Q: The target is a type II toxin-antitoxin system HicB family antitoxin from Actinomycetota.
Target sequence: MFDVVIVAESEGGYSVFVPELPSVATQGETIEEARTNAQEAIEGYLEVMHEDGLPIPSVHRDRVAVHAA
Starting binder, a nanobody numbered sequentially along the chain: QVQLVESGGGLVQAGDSLRLSCAASGRTRGLFNTAWFRQAPGKEREFVAAILAYRGRTYYADSVRGRFTISKDNAKNTVNLRMNSLKSEDTAIYYCAASNLFVLHNPGLEEYYDYWGQGTQVTVSS

The predicted pose of the binder on its target:
């Protein structure tokens, strides 16, 4: 299971970010298409990384406080 | 830390064939997508073709499909564009581009590519 972040774009369509796999980028015209495309892209990326013997990058998540401008 | 160098451009006549090569050097591991773009005088740069590390999957702009073939030579670490049946509207500067992003869907967007070559001129006379 991988987390996906689906962002609605102001001009239409959706961008997809995969926090655990920052090199993966995809998109879709609907949320359903974006989800389907994300699954295929993640699977394809993992296949390439496995075949090439490349390690999956370590990802650290954190939260930071910010000051309003 | 990735360098891309195009070669093979030149002047040819309509109907001729030409082969472009893109040599990559530096930190080339993790380059998942390599593409060719082109820019004719007075026009926006447009996508031509892409090849992915994923199963050698290829993508073509409609204007070149059936005439151009993108391929990869892993031994030489080059990506080649074979252009057949050239037309005057194929006249442009051809750029090689590469990305550390894995983009399986719609890989023809310029914003996905971080590394660009200097370009090679292709001129097709009638």
């Amino acid at each position: 299971m991988f987390d996906v972040v689906i962002v609605a774009e102001s001009e239409g369509g959706y961008s997809v970010f995969v926090p655990e796999l920052p090199s993966v980028a995809t998109q879709g015209e609907t949320i359903e298409e974006a989800r389907t495309n994300a699954q295929e892209a993640i699977e394809g990326y993992l296949e390439v990384m496995h075949e090439d013997g490349l390690p999956i990058p370590s990802v650290h998540r954190d939260r930071v406080a910010v000051h309003a401008a | 830390q990735v360098q891309l160098v195009e070669s093979g451009g030149g002047l040819v006549q309509a109907g001729d064939s030409l082969r472009l090569s893109c040599a990559a050097s530096g930190r080339t591991r993790g380059l998942f997508n390599t593409a060719w773009f082109r820019q004719a005088p007075g026009k926006e740069r447009e996508f031509v073709a892409a090849i992915l590390a994923y199963r050698g999957r290829t993508y073509y702009a409609d204007s070149v499909r059936g005439r151009f073939t993108i391929s990869k030579d892993n031994a030489k670490n080059t990506v080649n564009l074979r252009m057949n049946s050239l037309k005057s509207e194929d006249t442009a500067i051809y750029y090689c581009a590469a990305s550390n992003l894995f983009v399986l869907h719609n890989p023809g967007l310029e914003e996905y590519y971080d590394y660009w070559g200097q370009g090679t001129q292709v001129t097709v006379s009638s």
Every structure and outcome discussed here is computed; none has been measured. The first variant is H105K, in CDR3. What does H105 do before the swap?

A: The binder's H105 H-bonds to the target's T26 and E40 and rests against N37 and E40. The variant is predicted to bind worse, so H105 stays. K105 forms a salt bridge with E40 and still touches N37, but the T26 bond is gone. Binder Y112 gains an H-bond to Q27, while L104 loses its packing on A41. Probably the added charge does not make up for the lost polar contact.

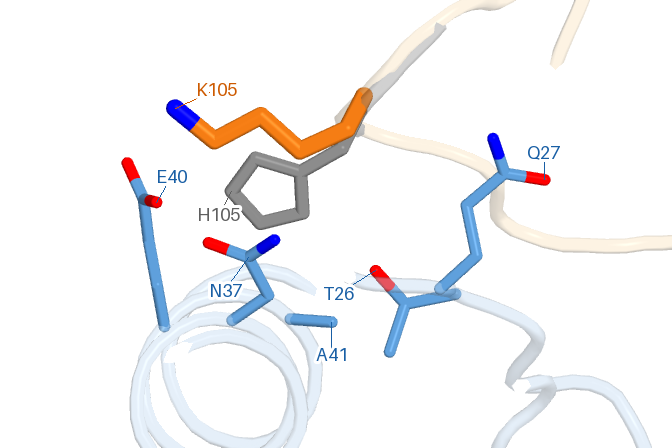
Close-up of H105K, with the old side chain gray, the new one orange and target residues including T26, N37 and E40 blue. Only one of the repeated predictions is pictured each time, with dashes for its possible hydrogen bonds; a bond that most other predictions lack is treated as absent in the text.

Q: Next is F32P, in CDR1. What is F32 touching?

A: Its ring lies against the target's Y45, V48 and M49, a largely hydrophobic patch. The swap is computed to be unfavorable, and the template is unchanged. P32 keeps no steady contact with the target, plausibly because proline is smaller and has no aromatic ring to cover that patch.

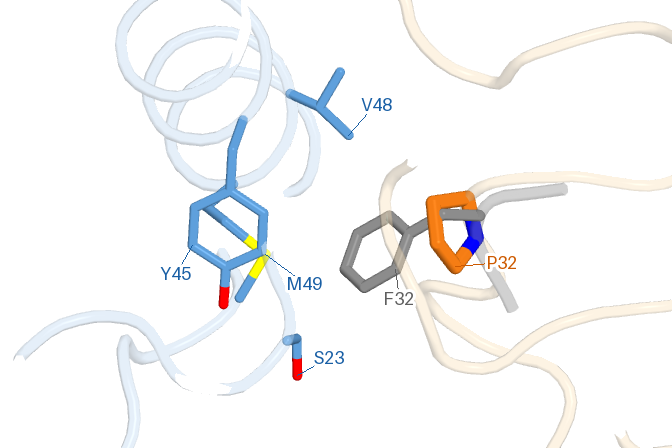
Close-up of F32P beside the target's Y45, V48 and M49.

Q: Now three swaps together: R29L/N100S/H105Y.

A: In the template, R29 (CDR1) only skims the target's D52, G53 and L54, and N100 (CDR3) grazes S23. H105 has the T26, E40 and N37 contacts already described. Predicted affinity falls a long way, and none of the three is kept. The model does not settle on a placement for this variant, so new contacts can't be read. Tyrosine's bulk at 105 may be a problem, but the swaps came together and blame can't be assigned.

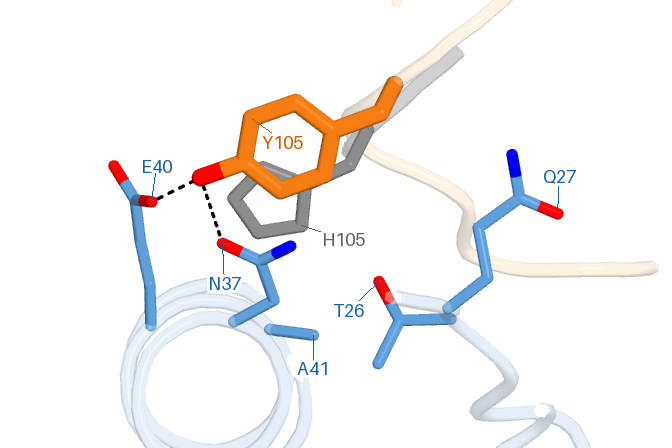
Close-up of H105Y near the target's T26, N37 and E40.

Q: What about F32Y/R57Q? One is in CDR1, the other in CDR2.

A: F32 covers Y45, V48 and M49, and the binder's R57 forms a salt bridge with the target's E40. The pair ranks worse, and the template stands. Y32 still reaches Y45 and V48 but not M49, Q57 has no steady contact, and H105 no longer packs against E40. A likely factor is that glutamine carries no charge to pair with E40, though the two effects can't be separated.

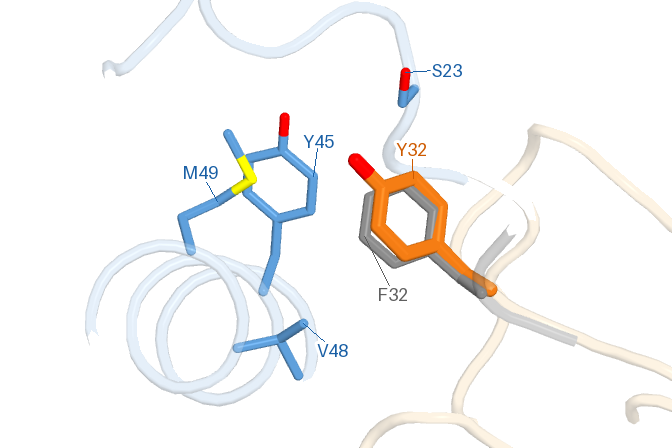
Close-up of F32Y beside the target's Y45, V48 and M49.

Q: Another CDR3 set: N100D/V103F/L104A.

A: N100 and V103 make only marginal contact, with S23 and A25. L104 does more, packing against the target's E40 and A41. This variant is predicted to bind far worse and is dropped. D100 and F103 still make only slight contact, and A104 merely grazes E40. Elsewhere, F102 reaches V48 and Y112 H-bonds to Q27, but Y54 loses V48 and H105 loses its T26 bond. Alanine is probably too small to fill leucine's place, although the trio doesn't isolate that swap.

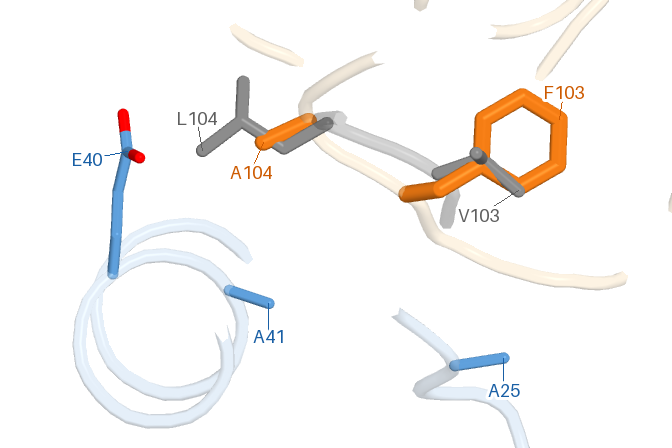
Close-up of L104A and V103F near the target's A25, E40 and A41.

Q: Then Y54L/R55F/H105L, two swaps in CDR2 and one in CDR3.

A: Y54 packs against the target's G44, E47 and V48, R55 forms a salt bridge with E47, and H105 bonds to T26 and E40. The combination is computed to be strongly unfavorable, so all three original residues remain. No reliable placement emerges. All three swaps put hydrophobic side chains where polar or charged groups had been, which may be the trouble; which one matters most is unknown.

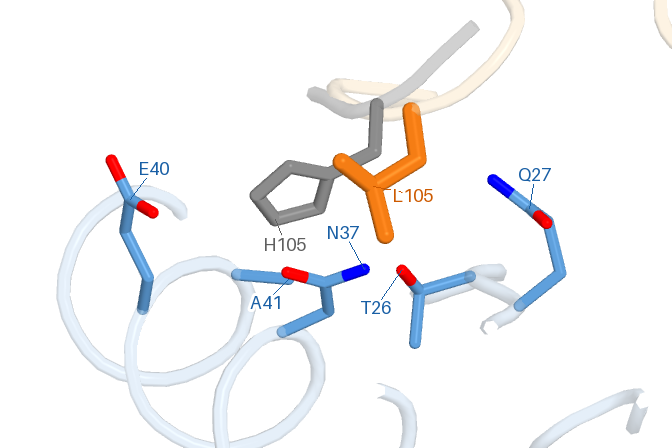
Close-up of H105L, laid onto the earlier design's pose, near the target's T26, N37 and E40.

Q: Here is a single swap in CDR2: R55T.

A: R55's main contact is the salt bridge with the target's E47. Removing it leaves the predicted ranking about the same, and the template keeps R55. T55 just brushes V48. Y54 shifts from G44 toward D52 and the target's L54, F32 loses V48, and R57 loses its salt bridge with E40. The new Y54 contacts may offset the lost charge pairs, so this salt bridge looks helpful at most, not essential.

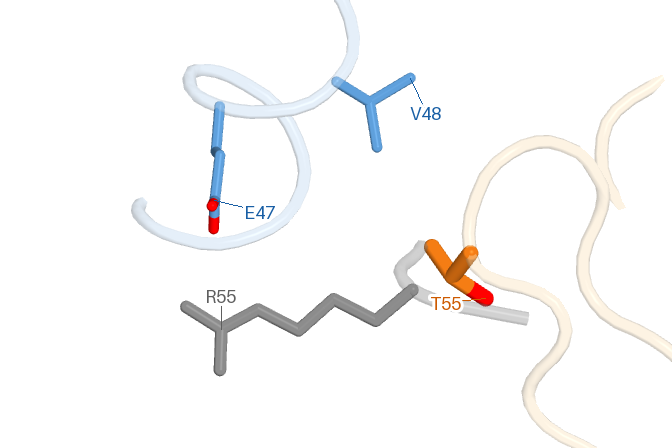
Close-up of R55T beside the target's E47 and V48.

Q: Next, R29M/Y54L/L101N, with one swap in each CDR.

A: R29 skims the D52 to L54 stretch, Y54 covers G44, E47 and V48, and L101 packs against the target's S23. Predicted affinity drops sharply, and nothing is carried forward. Again the variant has no dependable pose. Leucine at 54 lacks tyrosine's aromatic ring, and that may contribute, but the other two swaps could be equally responsible.

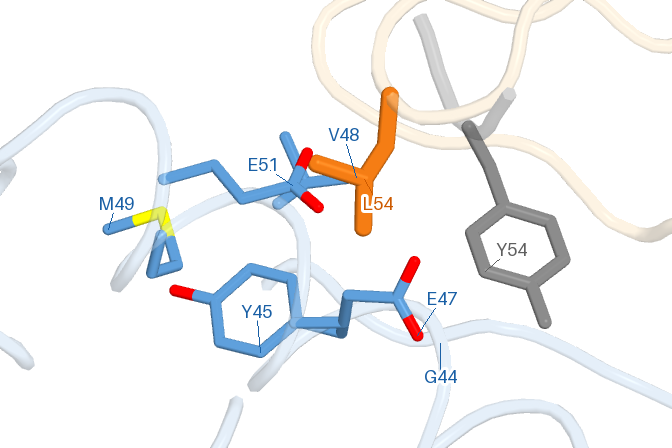
Close-up of Y54L, laid onto the earlier design's pose, near the target's G44, E47 and V48.

Q: And F32L/R55N/F102L?

A: F32 and R55 have the contacts already given. F102, in CDR3, is busier: its backbone H-bonds with the backbone of the target's S23 and A25, while its ring packs against A41, G44 and Y45. The variant ranks far worse, and the template holds. The model can't place it with confidence. Two aromatic rings are lost at once, a plausible reason, though R55N clouds the reading.

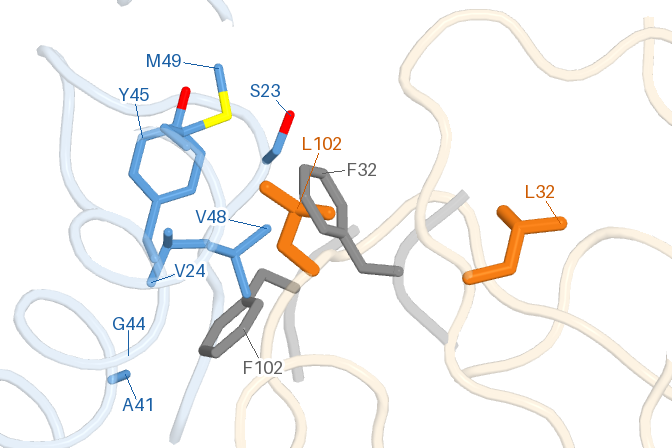
Close-up of F102L and F32L near the target's A41, Y45, V48 and M49.

Q: Now G30Y/A53Q/N100D, again spread over the three CDRs.

A: G30 has no steady contact, A53 only brushes the target's V48, and N100 grazes S23. This variant is predicted to bind better, so all three swaps join the template. Y30 packs against V48, D52 and L54 and H-bonds to D52; Q53 packs against V48. D100 still only grazes S23. Larger side chains at 30 and 53 probably use surface that was left uncovered, but the credit belongs to the set.

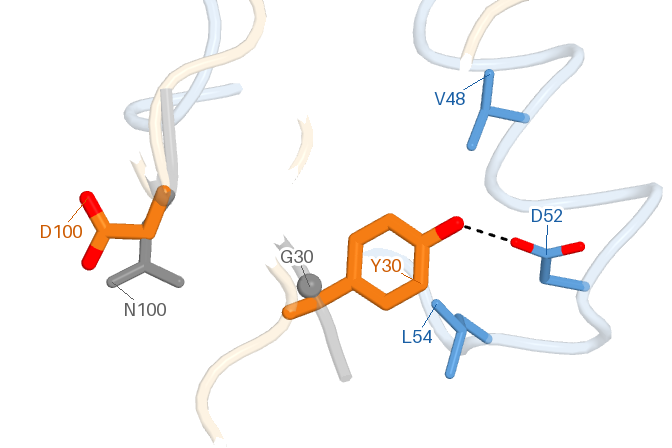
Close-up of G30Y and N100D, with the target's V48, D52 and L54.

Q: On that new template, N106F/E111K, both in CDR3.

A: N106 makes slight contact with the target's Q27, and E111 has no steady contact. Predicted affinity rises, and both swaps are carried forward. F106 packs against Q27, and K111 H-bonds to it. Y30 moves from V48 and D52 to M49, Q53 gains an H-bond to D52, and Y112 packs against A25. Two longer reaches toward Q27 may explain the gain, which the pair shares.

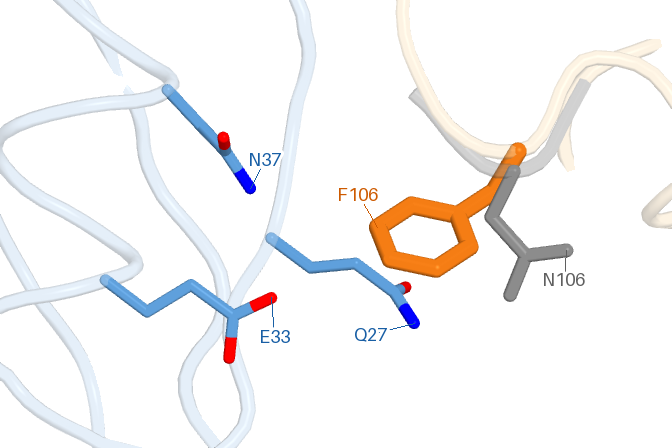
Close-up of N106F near the target's Q27, E33 and N37.

Q: What happens with F32H/L101F/F102L?

A: Before the swaps, F32 covers Y45, V48 and M49, L101 packs on S23, and F102 combines its two backbone H-bonds with packing on A41, G44 and Y45. The trio is computed to be highly unfavorable and is discarded. H32 loses M49. F101 adds A25 to S23, but L102 loses A41 and the backbone bond to A25. R57 regains its salt bridge with E40, and Y112 leaves A25. More polar histidine probably suits the hydrophobic patch poorly, though it is only one of three changes.

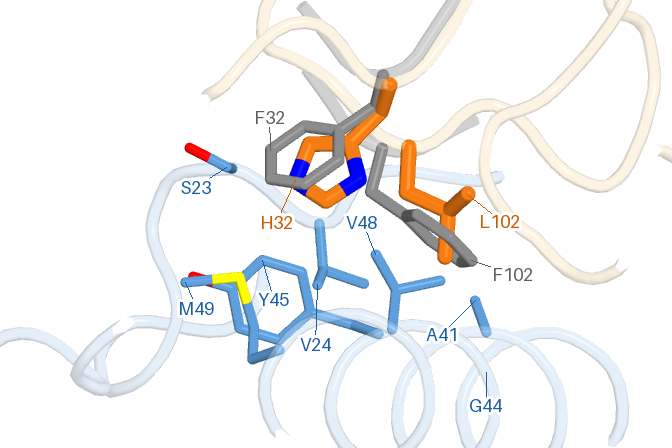
Close-up of F102L and F32H near the target's A41, G44, Y45 and M49.

Q: Next, Y54M/Y112Q, in CDR2 and CDR3.

A: Y54 packs against G44, E47 and V48; Y112 packs against A25 and H-bonds to Q27. The variant ranks far worse, leaving the template as it was. M54 keeps G44 and V48 but loses E47. Q112 makes no steady contact, and K111's H-bond to Q27 disappears too. Losing two aromatic side chains is the likely cause, with the shares unknown.

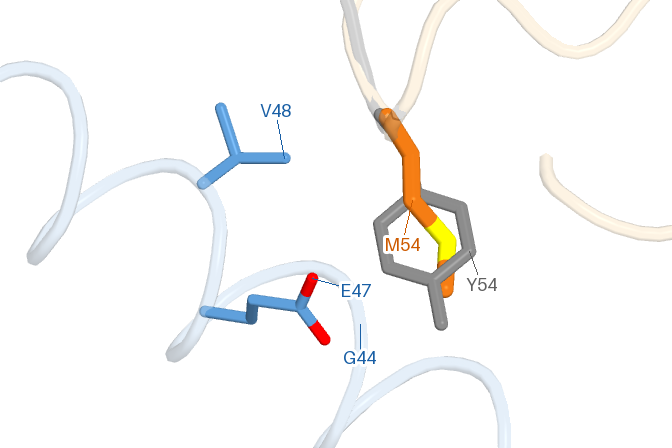
Close-up of Y54M beside the target's G44, E47 and V48.

Q: And F32I/R57Y?

A: F32 still holds the Y45, V48 and M49 patch, while R57 now makes only slight contact with E40. Predicted binding is much worse, and neither swap is kept. There is no trustworthy pose to compare. Isoleucine is hydrophobic but not aromatic, so the missing ring may matter; R57Y can't be ruled out.

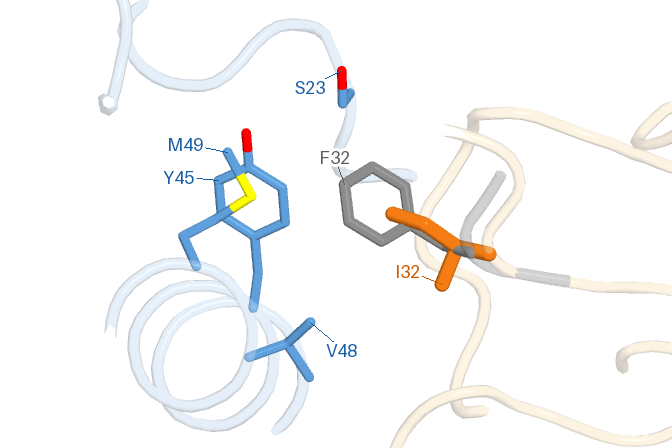
Close-up of F32I beside the target's Y45, V48 and M49.

Q: Back to 105 for a single swap, H105Q.

A: H105 still H-bonds to T26 and E40 and packs against N37 and E40. This swap is computed to be favorable and enters the template. Q105 keeps both H-bonds, adds one from its side chain to the backbone of N37, and stays packed against N37. An uncharged, polar amide seems to suit this polar corner.

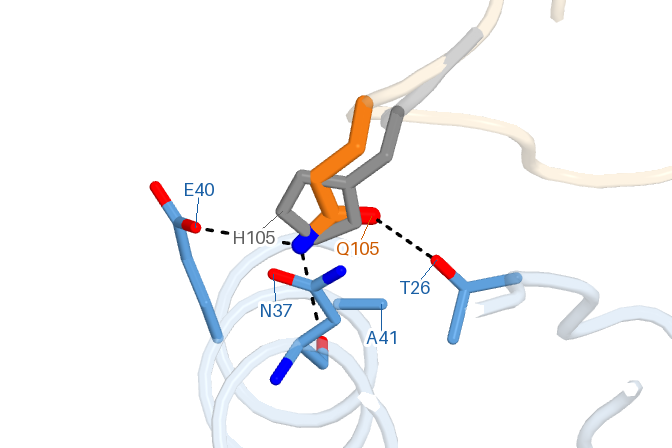
Close-up of H105Q with the target's T26, N37 and E40.

Q: Now Y54E/R55N/L109Y.

A: Y54 covers G44, E47 and V48, R55 pairs with E47, and L109 (CDR3) grazes Q27. The set is predicted to bind far worse, and the template doesn't change. E54 keeps only V48 and sits close to D52, which is also negative. N55 packs on V48 without the salt bridge, and Y109 still grazes Q27. L101 gains A25, F102 gains V48, and Y112 H-bonds to T26's backbone, but Y30 loses the target's L54, and F32 and Q53 both lose V48. Charge repulsion at 54 is a reasonable suspect, not an isolated one.

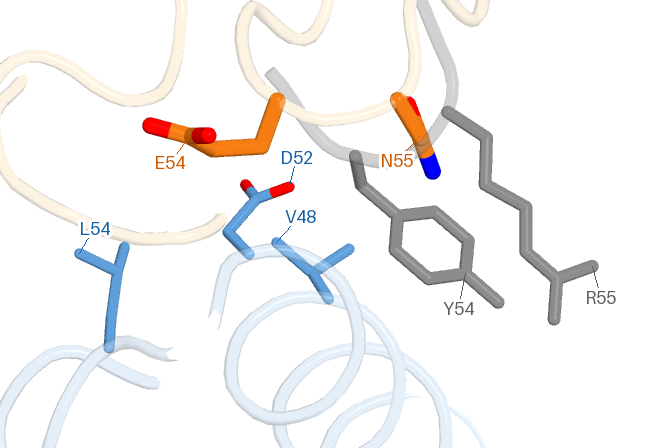
Close-up of Y54E and R55N, with the old binder laid onto the new pose, near the target's V48, D52 and L54.

Q: Then D100Y/F102L/K111S, all in CDR3.

A: D100 grazes S23, F102 has its backbone bonds and ring packing, and K111 H-bonds to Q27. Predicted affinity falls steeply, so all three swaps are rejected. Y100 still only grazes S23. L102 keeps the backbone bond to S23 but packs only on Y45, and S111 has no steady contact. R29 gains the target's L54. Leucine and serine probably reach too little of the surface here, but the swaps were not tried separately.

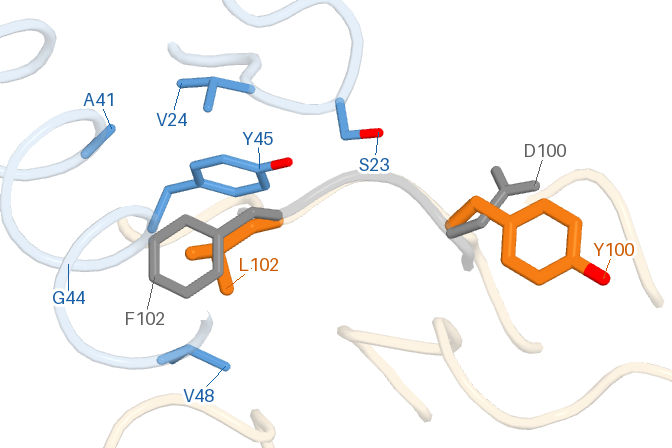
Close-up of F102L and D100Y near the target's S23, A41, G44 and Y45.

Q: Which design is the overall best?

A: The template with H105Q. It carries G30Y/A53Q/N100D/H105Q/N106F/E111K, ranks far better than the start, and has a confidently predicted interface.
Final binder sequence: QVQLVESGGGLVQAGDSLRLSCAASGRTRYLFNTAWFRQAPGKEREFVAAILQYRGRTYYADSVRGRFTISKDNAKNTVNLRMNSLKSEDTAIYYCAASDLFVLQFPGLEKYYDYWGQGTQVTVSS

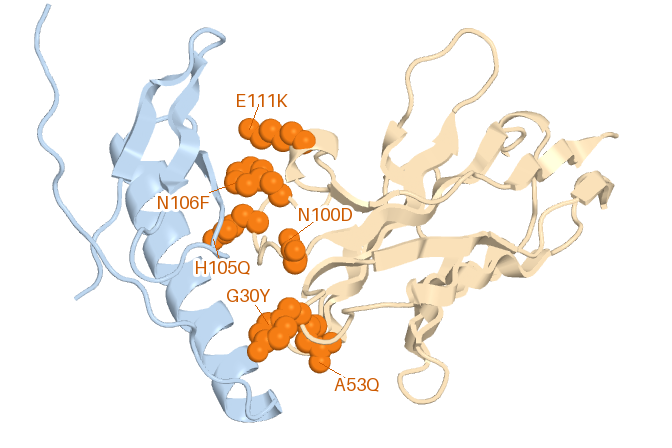
The whole final complex, with the target pale blue, the binder pale orange and the changed side chains as orange spheres.

Q: So what does this target want from a binder?

A: The predictions favor aromatic rings over the helical surface around G44, Y45, V48 and M49. Phenylalanine at 32 is the best-supported choice: proline alone is worse, and tyrosine, leucine, histidine and isoleucine all appear in losing combinations. Phenylalanine at 102 and tyrosine at 54 also look worth keeping, although their replacements were never tested alone. A negative charge at 54, near D52, is best avoided.

At 105, the predictions favor an uncharged polar side chain that can H-bond to T26, E40 and the backbone of N37. Glutamine beats histidine there, and lysine loses to it, both as single swaps. Around Q27, phenylalanine at 106 and lysine at 111 help as a pair, and Y112 adds contacts of its own. Tyrosine at 30 and glutamine at 53 extend the interface toward V48, D52 and the target's L54, but they arrived together with N100D, whose own contribution is unclear.

Leucines at 101 and 104 supply smaller hydrophobic contacts, with only combined evidence behind them. Arginine at 55 pairs with E47, yet threonine ranks about the same, so that charge seems optional. The general pattern is to keep the rings on the helices, place H-bonding groups at the polar edge, and avoid trading either for side chains that are too small to reach.